Computed single and combined edits to an antibody Fv against a bacterial rRNA methyltransferase

Target, ribosomal RNA small subunit methyltransferase G from Rhodobacterales: MDPQAELREADVDVSRETVETLEQYVRLLRTWNTKINIVAPGTVRDAWSRHIVDSAQLFPMMREGQHWLDVGSGGGLPGLVVAILAKEDARDLEVTCVESDARKCAFMRTVARELKLPVQILRARVEELEPQRADVISARALTQLPGLLDIASRHLSDGGVALFPKGEKYALEVEKARERWTFRCEQVQSKTHPDAVVLKIGDLRRA
Starting antibody Fv, each chain numbered sequentially: VH: QVQLVQSGAEVKKPGESVKVSCKASGYTFTNKFIHWVRQAPGQGLEWMGWISPLTGYTQYNEKFKGRVTITADKSTSTAYMELSSLRSEDTAVYYCARRDYAFKYWGQGTTVTVSS VL: DIQMTQSPSSLSASVGDRVTITCKASQNIRDRLAWYQQKPGKAPKLLISSASSLQSGVPSRFSGSGSGTDFTLTISSLQPEDFATYFCQQVRKKRLTFGQGTKVEIK

In silico complex, binder last:
């Protein structure tokens, strides 16, 4: 089990220093999860593949852009993982994590401070937040696709893209979303879940 | 239209410091990093560092670490680069630049001359 | 740091000539390369991003190719306004680095 090789198979080529930073994040996550259940306890043992690689695979899906908004960030997945990867990547990337739970925000702020991450942690409900003009929006399992597109329409910049991990029933969610929205949709096979995809959505307009 | 307007030319003596300003307009200042790049006479381009105006986080080229300080003032949409302990080899044109993928937007350049 | 080495350092050419400039990276940068043109007293001008993507307003006689470590800028039919210095730049890793430049002079 080589962490760096596992990331490389997900198209994430990083230094050993970055791997060590991600391992520090995992250690913080495990410590805090005993107190506040940031992630499901059954996933903590396999946190590297289930959370780190699963989050990291989104990073290469962004070609351009400088503002990444992670909605319902929880423990910072994928937002803080993206921020760690961005430390050595040439892209000028600013990450904003939105989370309404005060304890999860405290965790994320602790991680950002200890790992010296250039991130903004907003304690807010996303529907009450001023438009963020993000180049990329991510969200894991926050709500169904039509609701996610409501969020994206408010917070995406022109030309921005949304990255939404979805299970094998994603086609039904896309069909339902097209009742209210027009959008370009690319399905990228998940590197960590064989029956899952990441929906890469752009050119979002109301139908 | 994005514009980066820099402060005027400076003449300095060795051992002094210089602070160059870069006023940004035409976009939301906190959404983009500001980079500094210099070019000695007849020489190539040399990246010095960047700042995130949103968070204040910086990264410096190790060659200049310890002598360069990059700051940003959100209220005036202005970035600054200060280079201390000037030497004659610091004579160069100093550019601020903003990138999307690569550096499309450049300031007009500020000539800094270091002579005794 | 990723070293960027350009060849040649200078060249002489006539109007109408095909000009080729190469740029070699010390490690794999995929397609994360930009090309710039710089005229005396001016800031660099971005010509090409992502190794081959021509910027808006740049004449189609400019083209870029390559990936990994070896990259090429080509001017298919040199014009009088193309006499300038050309720089490559890697945009793969945060510590951005430029090639030393290639001066294109009139023969």
């Amino acid at each position: 089990m080589d962490p760096q090789a596992e990331l490389r198979e997900a198209d994430v080529d990083v230094s050993r220093e970055t791997v060590e930073t991600l391992e520090q994040y995992v250690r913080l996550l495990r410590t805090w999860n005993t107190k506040i259940n940031i992630v499901a306890p059954g996933t903590v043992r396999d946190a590297w593949s289930r959370h780190i690689v699963d989050s990291a695979q989104l990073f290469p899906m962004m070609r351009e852009g400088q503002h990444w908004l992670d909605v319902g960030s929880g423990g910072g997945l994928p937002g803080l993982v993206v921020a760690i990867l961005a430390k050595e990547d040439a892209r000028d990337l600013e990450v904003t994590c939105v989370e309404s739970d005060a304890r999860k925000c405290a965790f994320m702020r602790t991680v950002a401070r200890e790992l010296k991450l250039p991130v903004q942690i907003l304690r807010a409900r996303v529907e009450e937040l001023e438009p963020q003009r993000a180049d990329v929006i991510s969200a894991r399992a926050l709500t169904q696709l039509p609701g996610l597109l409501d969020i994206a329409s408010r917070h995406l910049s022109d030309g921005g893209v949304a990255l939404f991990p979805k299970g094998e029933k994603y086609a039904l969610e896309v069909e339902k979303a097209r009742e209210r929205w027009t959008f370009r949709c690319e399905q990228v096979q998940s590197k960590t879940h064989p029956d899952a995809v990441v929906l890469k959505i752009g050119d979002l307009r109301r139908a | 239209q994005v514009q980066l307007v820099q402060s005027g030319a400076e003449v300095k003596k060795p051992g002094e410091s210089v602070k160059v300003s870069c006023k940004a307009s035409g976009y939301t200042f906190t959404n983009k990093f500001i980079h500094w790049v210099r070019q000695a006479p007849g020489q190539g381009l040399e990246w010095m560092g960047w700042i995130s105006p949103l968070t204040g986080y910086t990264q410096y080229n190790e060659k200049f670490k310890g002598r360069v300080t990059i700051t940003a003032d959100k209220s005036t949409s202005t970035a600054y680069m200060e280079l201390s302990s000037l030497r004659s080899e610091d004579t160069a044109v100093y550019y601020c630049a903003r990138r999307d993928y690569a550096f499309k937007y450049w300031g007009q350049g500020t000539t800094v001359t270091v002579s005794s | 740091d990723i070293q960027m080495t350009q060849s040649p350092s200078s060249l002489s050419a006539s109007v109408g000539d095909r000009v080729t400039i190469t740029c070699k990276a010390s490690q794999n940068i995929r397609d994360r390369l930009a090309w710039y043109q710089q005229k005396p007293g001016k800031a660099p001008k971005l010509l090409i991003s992502s190794a081959s993507s021509l910027q808006s307003g740049v004449p189609s006689r400019f083209s870029g190719s390559g990936s990994g470590t070896d990259f090429t800028l080509t001017i298919s039919s040199l014009q009088p306004e193309d006499f300038a210095t050309y720089f490559c730049q890697q945009v793969r890793k945060k510590r951005l680095t430029f090639g030393q430049g290639t001066k294109v002079e009139i023969k």

The structures and the outcomes below are all computed from predicted interfaces; no affinity has been measured.

Trial 1. The edit is heavy-chain Y57F, in CDR-H2. It is expected to be a stronger binder than the starting design and becomes the parent. Y57 lies against target P118; F57 keeps that contact and adds target V119. Elsewhere, heavy-chain L54 loses its packing with target Q120, and the backbone of heavy-chain D100 loses a hydrogen bond to target Q66. A plausible reason for the gain is that a ring without a hydroxyl suits this nonpolar proline and valine patch better.

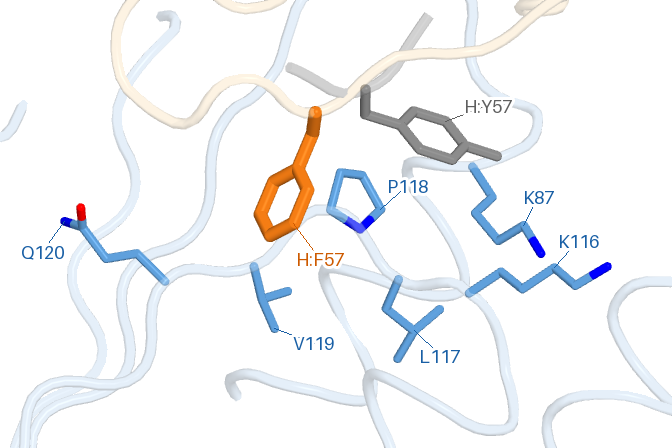
Heavy-chain Y57F, with the old side chain in gray, the new one in orange and target residues, including P118 and V119, in blue. The close-ups each come from a single predicted structure, whose polar contacts are dashed; a bond that most other predictions lack is treated as absent in the text.

Trial 2. The edit is light-chain K93D, in CDR-L3. It is disfavored by the calculation, and the parent stays. K93 forms a salt bridge with target E88, and its side chain hydrogen-bonds to the backbone of target D13. D93 does neither and only grazes target A90. The likely reason is charge: an acid cannot pair with E88 and would tend to be repelled by it.

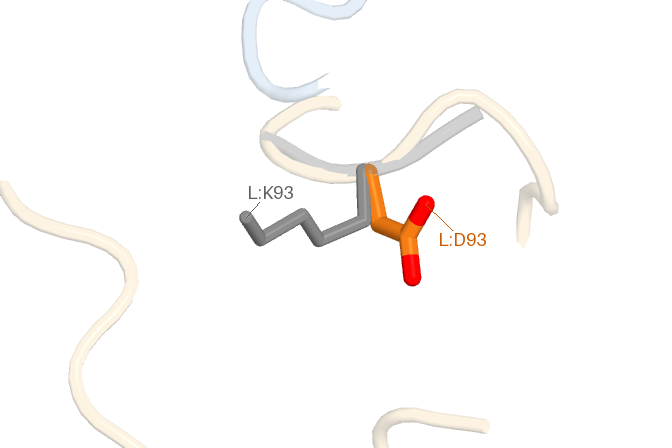
Light-chain K93D, with the old binder laid onto the new pose and no target residue close enough to be drawn.

Trial 3. The edits are light-chain R30Y + R32I + R92K, the first two in CDR-L1 and the third in CDR-L3. Together they come out behind the parent in the prediction, so none is carried forward. R30 and R32 both sit near target R63, a residue of the same charge. Y30 instead hydrogen-bonds to target D13 and lies against it, while I32 has no lasting contact. R92 has a salt bridge with D13 that K92 lacks, though the backbone pairing with target A90 survives. Losing that salt bridge may matter, but the three edits cannot be separated.

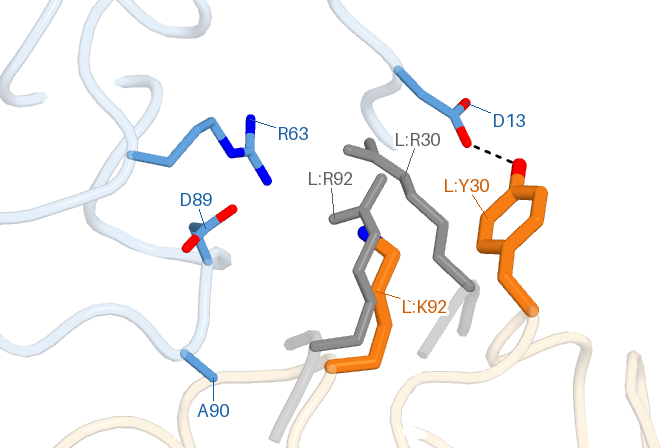
Light-chain R30Y and R92K beside target residues D13, R63, D89 and A90.

Trial 4. The edit is heavy-chain S52T, in CDR-H2. Predicted affinity falls, and the parent is kept. S52 hydrogen-bonds to target E94; T52 rests against E94 without that bond. Other residues pick up contacts, among them heavy-chain F33 with target L93 and heavy-chain F57 with target L117, yet the ranking still drops. The extra methyl group may fit poorly here, at the cost of the hydrogen bond.

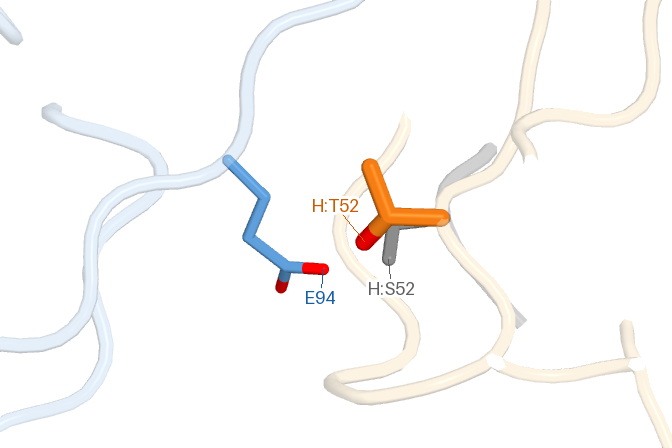
Heavy-chain S52T beside target residue E94.

Trial 5. The edit is light-chain R32E, in CDR-L1. The calculation puts it level with the parent, which stays in place. R32 sits near the similarly charged target R63, whereas E32 has no lasting contact. Light-chain R92 gains a salt bridge with target D89, while light-chain K94 loses a hydrogen bond to the backbone of target R91. These small changes may simply offset one another.

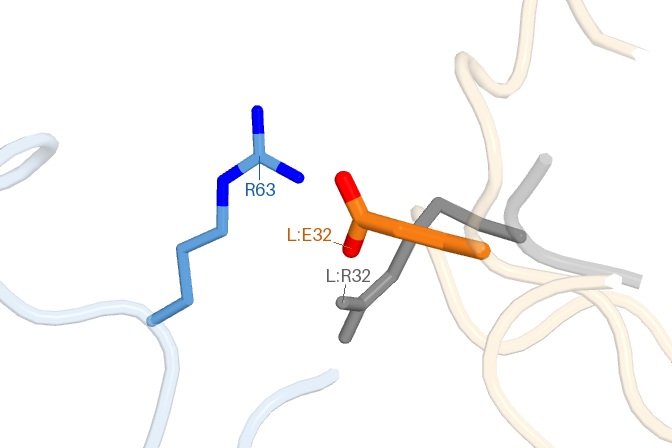
Light-chain R32E beside target residue R63.

Trial 6. The edit is heavy-chain N31R, in CDR-H1. It is favored by the calculation and becomes the parent. N31 only grazes target Q66. R31 reaches much more: a salt bridge with target D135, a side-chain hydrogen bond to the backbone of target R133, packing against R133, and a backbone hydrogen bond to target H67. It also sits near the like charge of R133, and two neighboring contacts disappear, heavy-chain K32 with Q66 and heavy-chain R99 with target D92. The long, charged side chain probably pays for these costs through its new polar contacts.

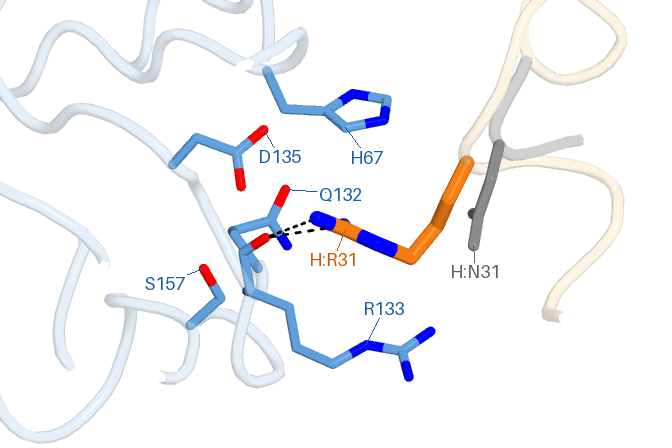
Heavy-chain N31R beside target residues H67, Q132, R133, D135 and S157.

Trial 7. The edits are heavy-chain K32Y (CDR-H1) + heavy-chain T55V (CDR-H2) + light-chain K94F (CDR-L3). The set is expected to be a weaker binder, and the parent stays. Y32 rests against target Q66, which K32 only grazes. V55 trades a hydrogen bond to target E94 and packing with target Q120 for contact with target P118. F94 keeps its backbone pairing with target E88 but gives up side-chain hydrogen bonds to the backbone of target D89 and R91. Heavy-chain R31 also loses its salt bridge with target D135. The combined loss of polar contacts may explain the result, but no single edit can be blamed.

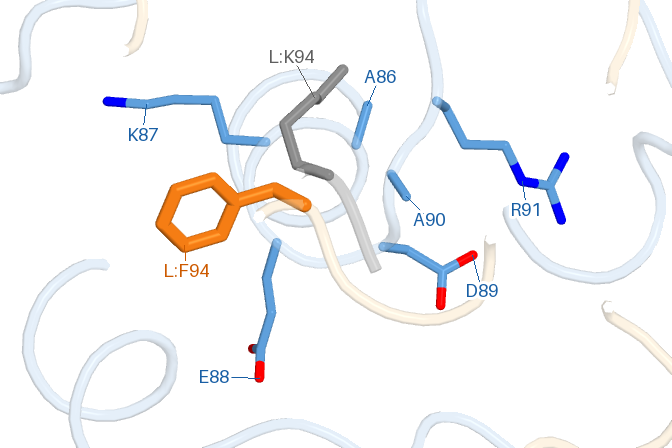
Light-chain K94F beside target residues A86, K87, E88, D89, A90 and R91.

Trial 8. The edit is light-chain V91Y, in CDR-L3. A predicted loss follows, and the parent is unchanged. Both V91 and Y91 merely graze target A90. Elsewhere the changes are mixed: heavy-chain R31 loses its salt bridge with target D135, light-chain K94 loses its hydrogen bond to the backbone of target D89, and heavy-chain R99 regains packing with target D92. The contacts do not settle why the larger aromatic residue ranks lower.

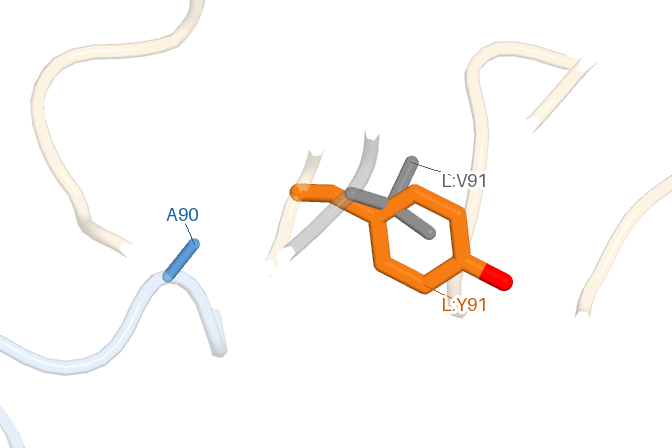
Light-chain V91Y beside target residue A90.

Trial 9. The edits are heavy-chain F33R (CDR-H1) + T55V (CDR-H2) + Y101G (CDR-H3). The set ranks about even with the parent in the prediction and is not carried forward. F33 lies against target D92 and E94; R33 keeps both contacts, adds salt bridges to both acids, and hydrogen-bonds to the backbone of target R91 and L93. V55 loses the hydrogen bond to E94 that T55 makes. Y101 grazes target E64, and G101 only grazes target Q66. The arginine's charge pairing may be offset by losses elsewhere, including the salt bridge between heavy-chain R31 and target D135, but the set does not show which edit does what.

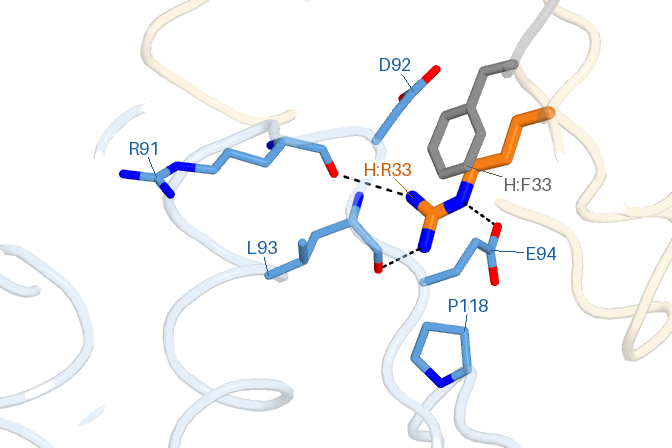
Heavy-chain F33R beside target residues R91, D92, L93, E94 and P118.

Trial 10. The edits are heavy-chain F33R (CDR-H1) + heavy-chain T58P (CDR-H2) + light-chain K94Y (CDR-L3). Predicted affinity rises, and all three edits pass into the new parent. R33 again forms salt bridges with target D92 and E94, and it hydrogen-bonds to the backbone of target L93. Neither T58 nor P58 has a lasting target contact. Y94 keeps the backbone pairing and packing with target E88 but loses the lysine's hydrogen bonds to the backbone of target D89 and R91. Opposite charges at position 33 are a reasonable partial explanation, though the three contributions remain unseparated.

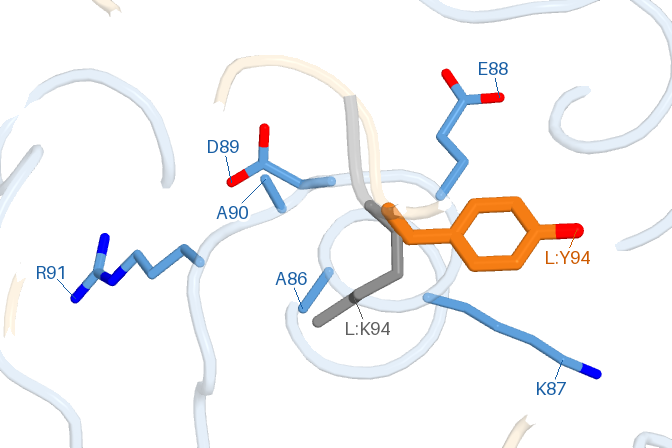
Light-chain K94Y beside target residues A86, K87, E88, D89, A90 and R91.

Trial 11. The edit is light-chain R95P, in CDR-L3. It comes out ahead in the prediction and becomes the parent. Neither R95 nor P95 holds a lasting target contact. Nearby, light-chain R92 loses its backbone pairing with target A90, and Y94 loses its backbone pairing and packing with target E88. On the heavy chain, R33 gains a hydrogen bond to the backbone of target R91, L54 packs against target E94, and T55 packs against target Q120. These mixed changes do not clearly explain the gain.

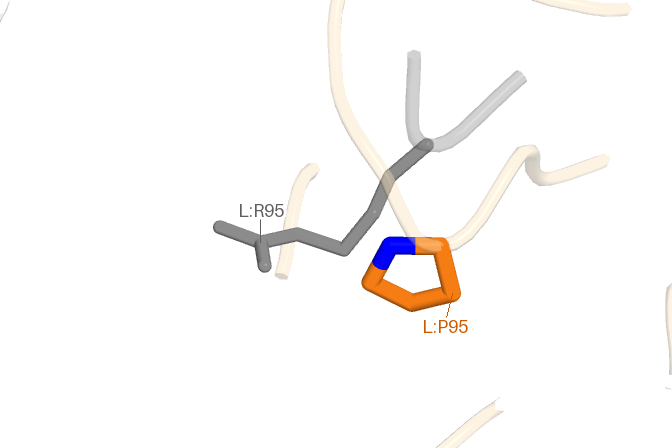
Light-chain R95P, with no target residue close enough to be drawn.

Trial 12. The edit is heavy-chain L54A, in CDR-H2. The prediction shows no real change, so the parent remains. L54 lies against target E94 and Q120, while the smaller A54 only grazes them. Since both target residues are polar, the leucine's greasy contact may be worth little here.

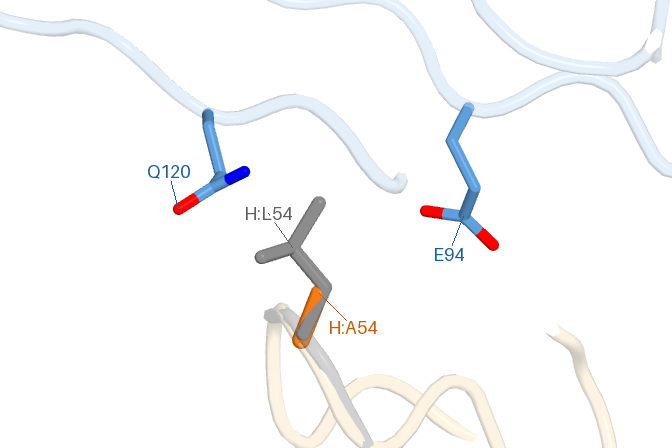
Heavy-chain L54A beside target residues E94 and Q120.

Trial 13. The edit is heavy-chain S52N, in CDR-H2. It is expected to be a weaker binder, and the parent stays. N52 keeps the hydrogen bond to target E94 that S52 makes, so that bond alone does not account for the result. Heavy-chain L54 loses its packing with E94 and target Q120, and heavy-chain T55 loses target V119. The larger side chain may disturb a spot that suits serine.

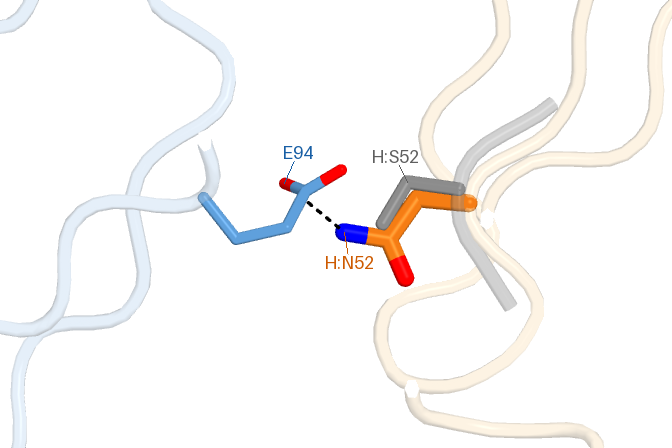
Heavy-chain S52N beside target residue E94.

Trial 14. The edit is heavy-chain S52L, also in CDR-H2. The calculation disfavors it, leaving the parent in place. L52 gives up the hydrogen bond to target E94 and packs against target P118 instead. The backbone hydrogen bond from heavy-chain R99 to target Q66 and the salt bridge from light-chain K93 to target E88 are also lost. A bulky, nonpolar residue is probably a poor exchange for a small polar one beside an acid.

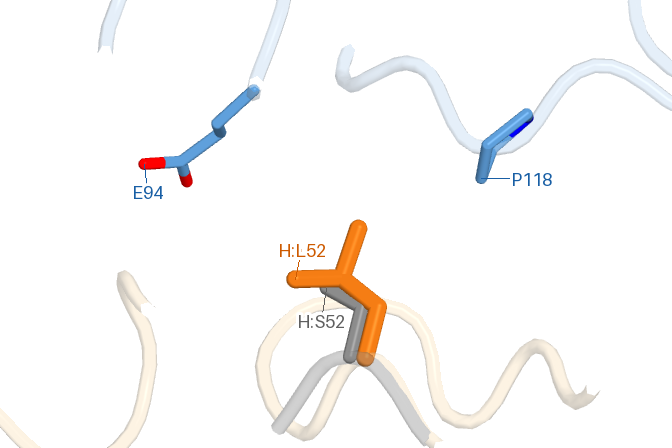
Heavy-chain S52L beside target residues E94 and P118.

Trial 15. The edit is light-chain K93R, in CDR-L3. Predicted affinity holds steady, and the parent is retained. R93 makes the same salt bridge with target E88 as K93. Keeping the positive charge probably explains why so little changes.

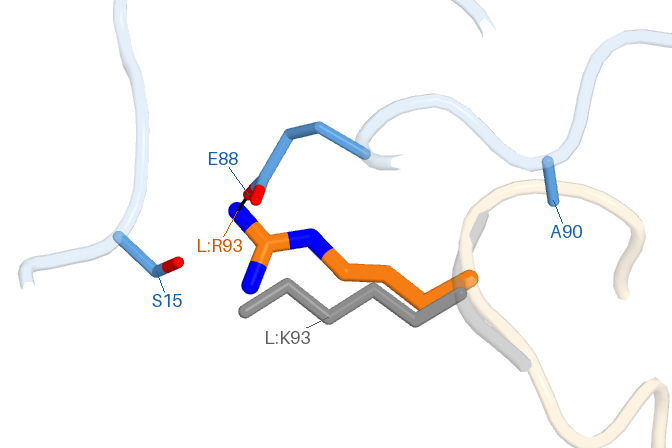
Light-chain K93R beside target residues S15, E88 and A90.

The overall best is the parent from trial 11, with heavy-chain Y57F + N31R + F33R + T58P and light-chain K94Y + R95P. Its predicted gain over the starting design is large.

Final design: VH: QVQLVQSGAEVKKPGESVKVSCKASGYTFTRKRIHWVRQAPGQGLEWMGWISPLTGFPQYNEKFKGRVTITADKSTSTAYMELSSLRSEDTAVYYCARRDYAFKYWGQGTTVTVSS VL: DIQMTQSPSSLSASVGDRVTITCKASQNIRDRLAWYQQKPGKAPKLLISSASSLQSGVPSRFSGSGSGTDFTLTISSLQPEDFATYFCQQVRKYPLTFGQGTKVEIK

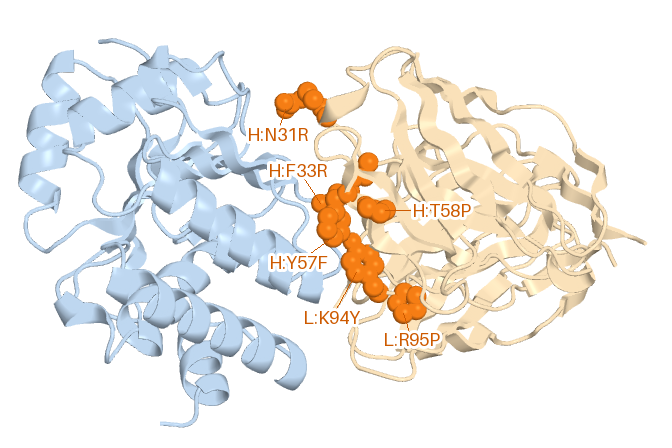
The whole final complex, with the target pale blue, the binder pale orange and the side chains that differ from the start shown as orange spheres.

What this target wants from a binder, as far as the predictions go, is positive charge facing its acids. Light-chain position 93 favors lysine or arginine to pair with target E88, and aspartate is disfavored. Heavy-chain R99 pairs with target D92, and heavy-chain R33 pairs with D92 and E94, although R33 was only tested alongside other edits. At heavy-chain position 31, arginine is favored for its reach to target H67, Q132 and R133.

Heavy-chain position 52, beside E94, favors small, polar serine; threonine, asparagine and leucine all rank lower. Position 57 favors phenylalanine against target K116, L117 and P118, while position 54 tolerates alanine. On the light chain, tyrosine at 91 is best avoided, and proline at 95 is favored without a clear contact-based reason. The roles of light-chain positions 30, 92 and 94 remain uncertain, because their edits came only in sets.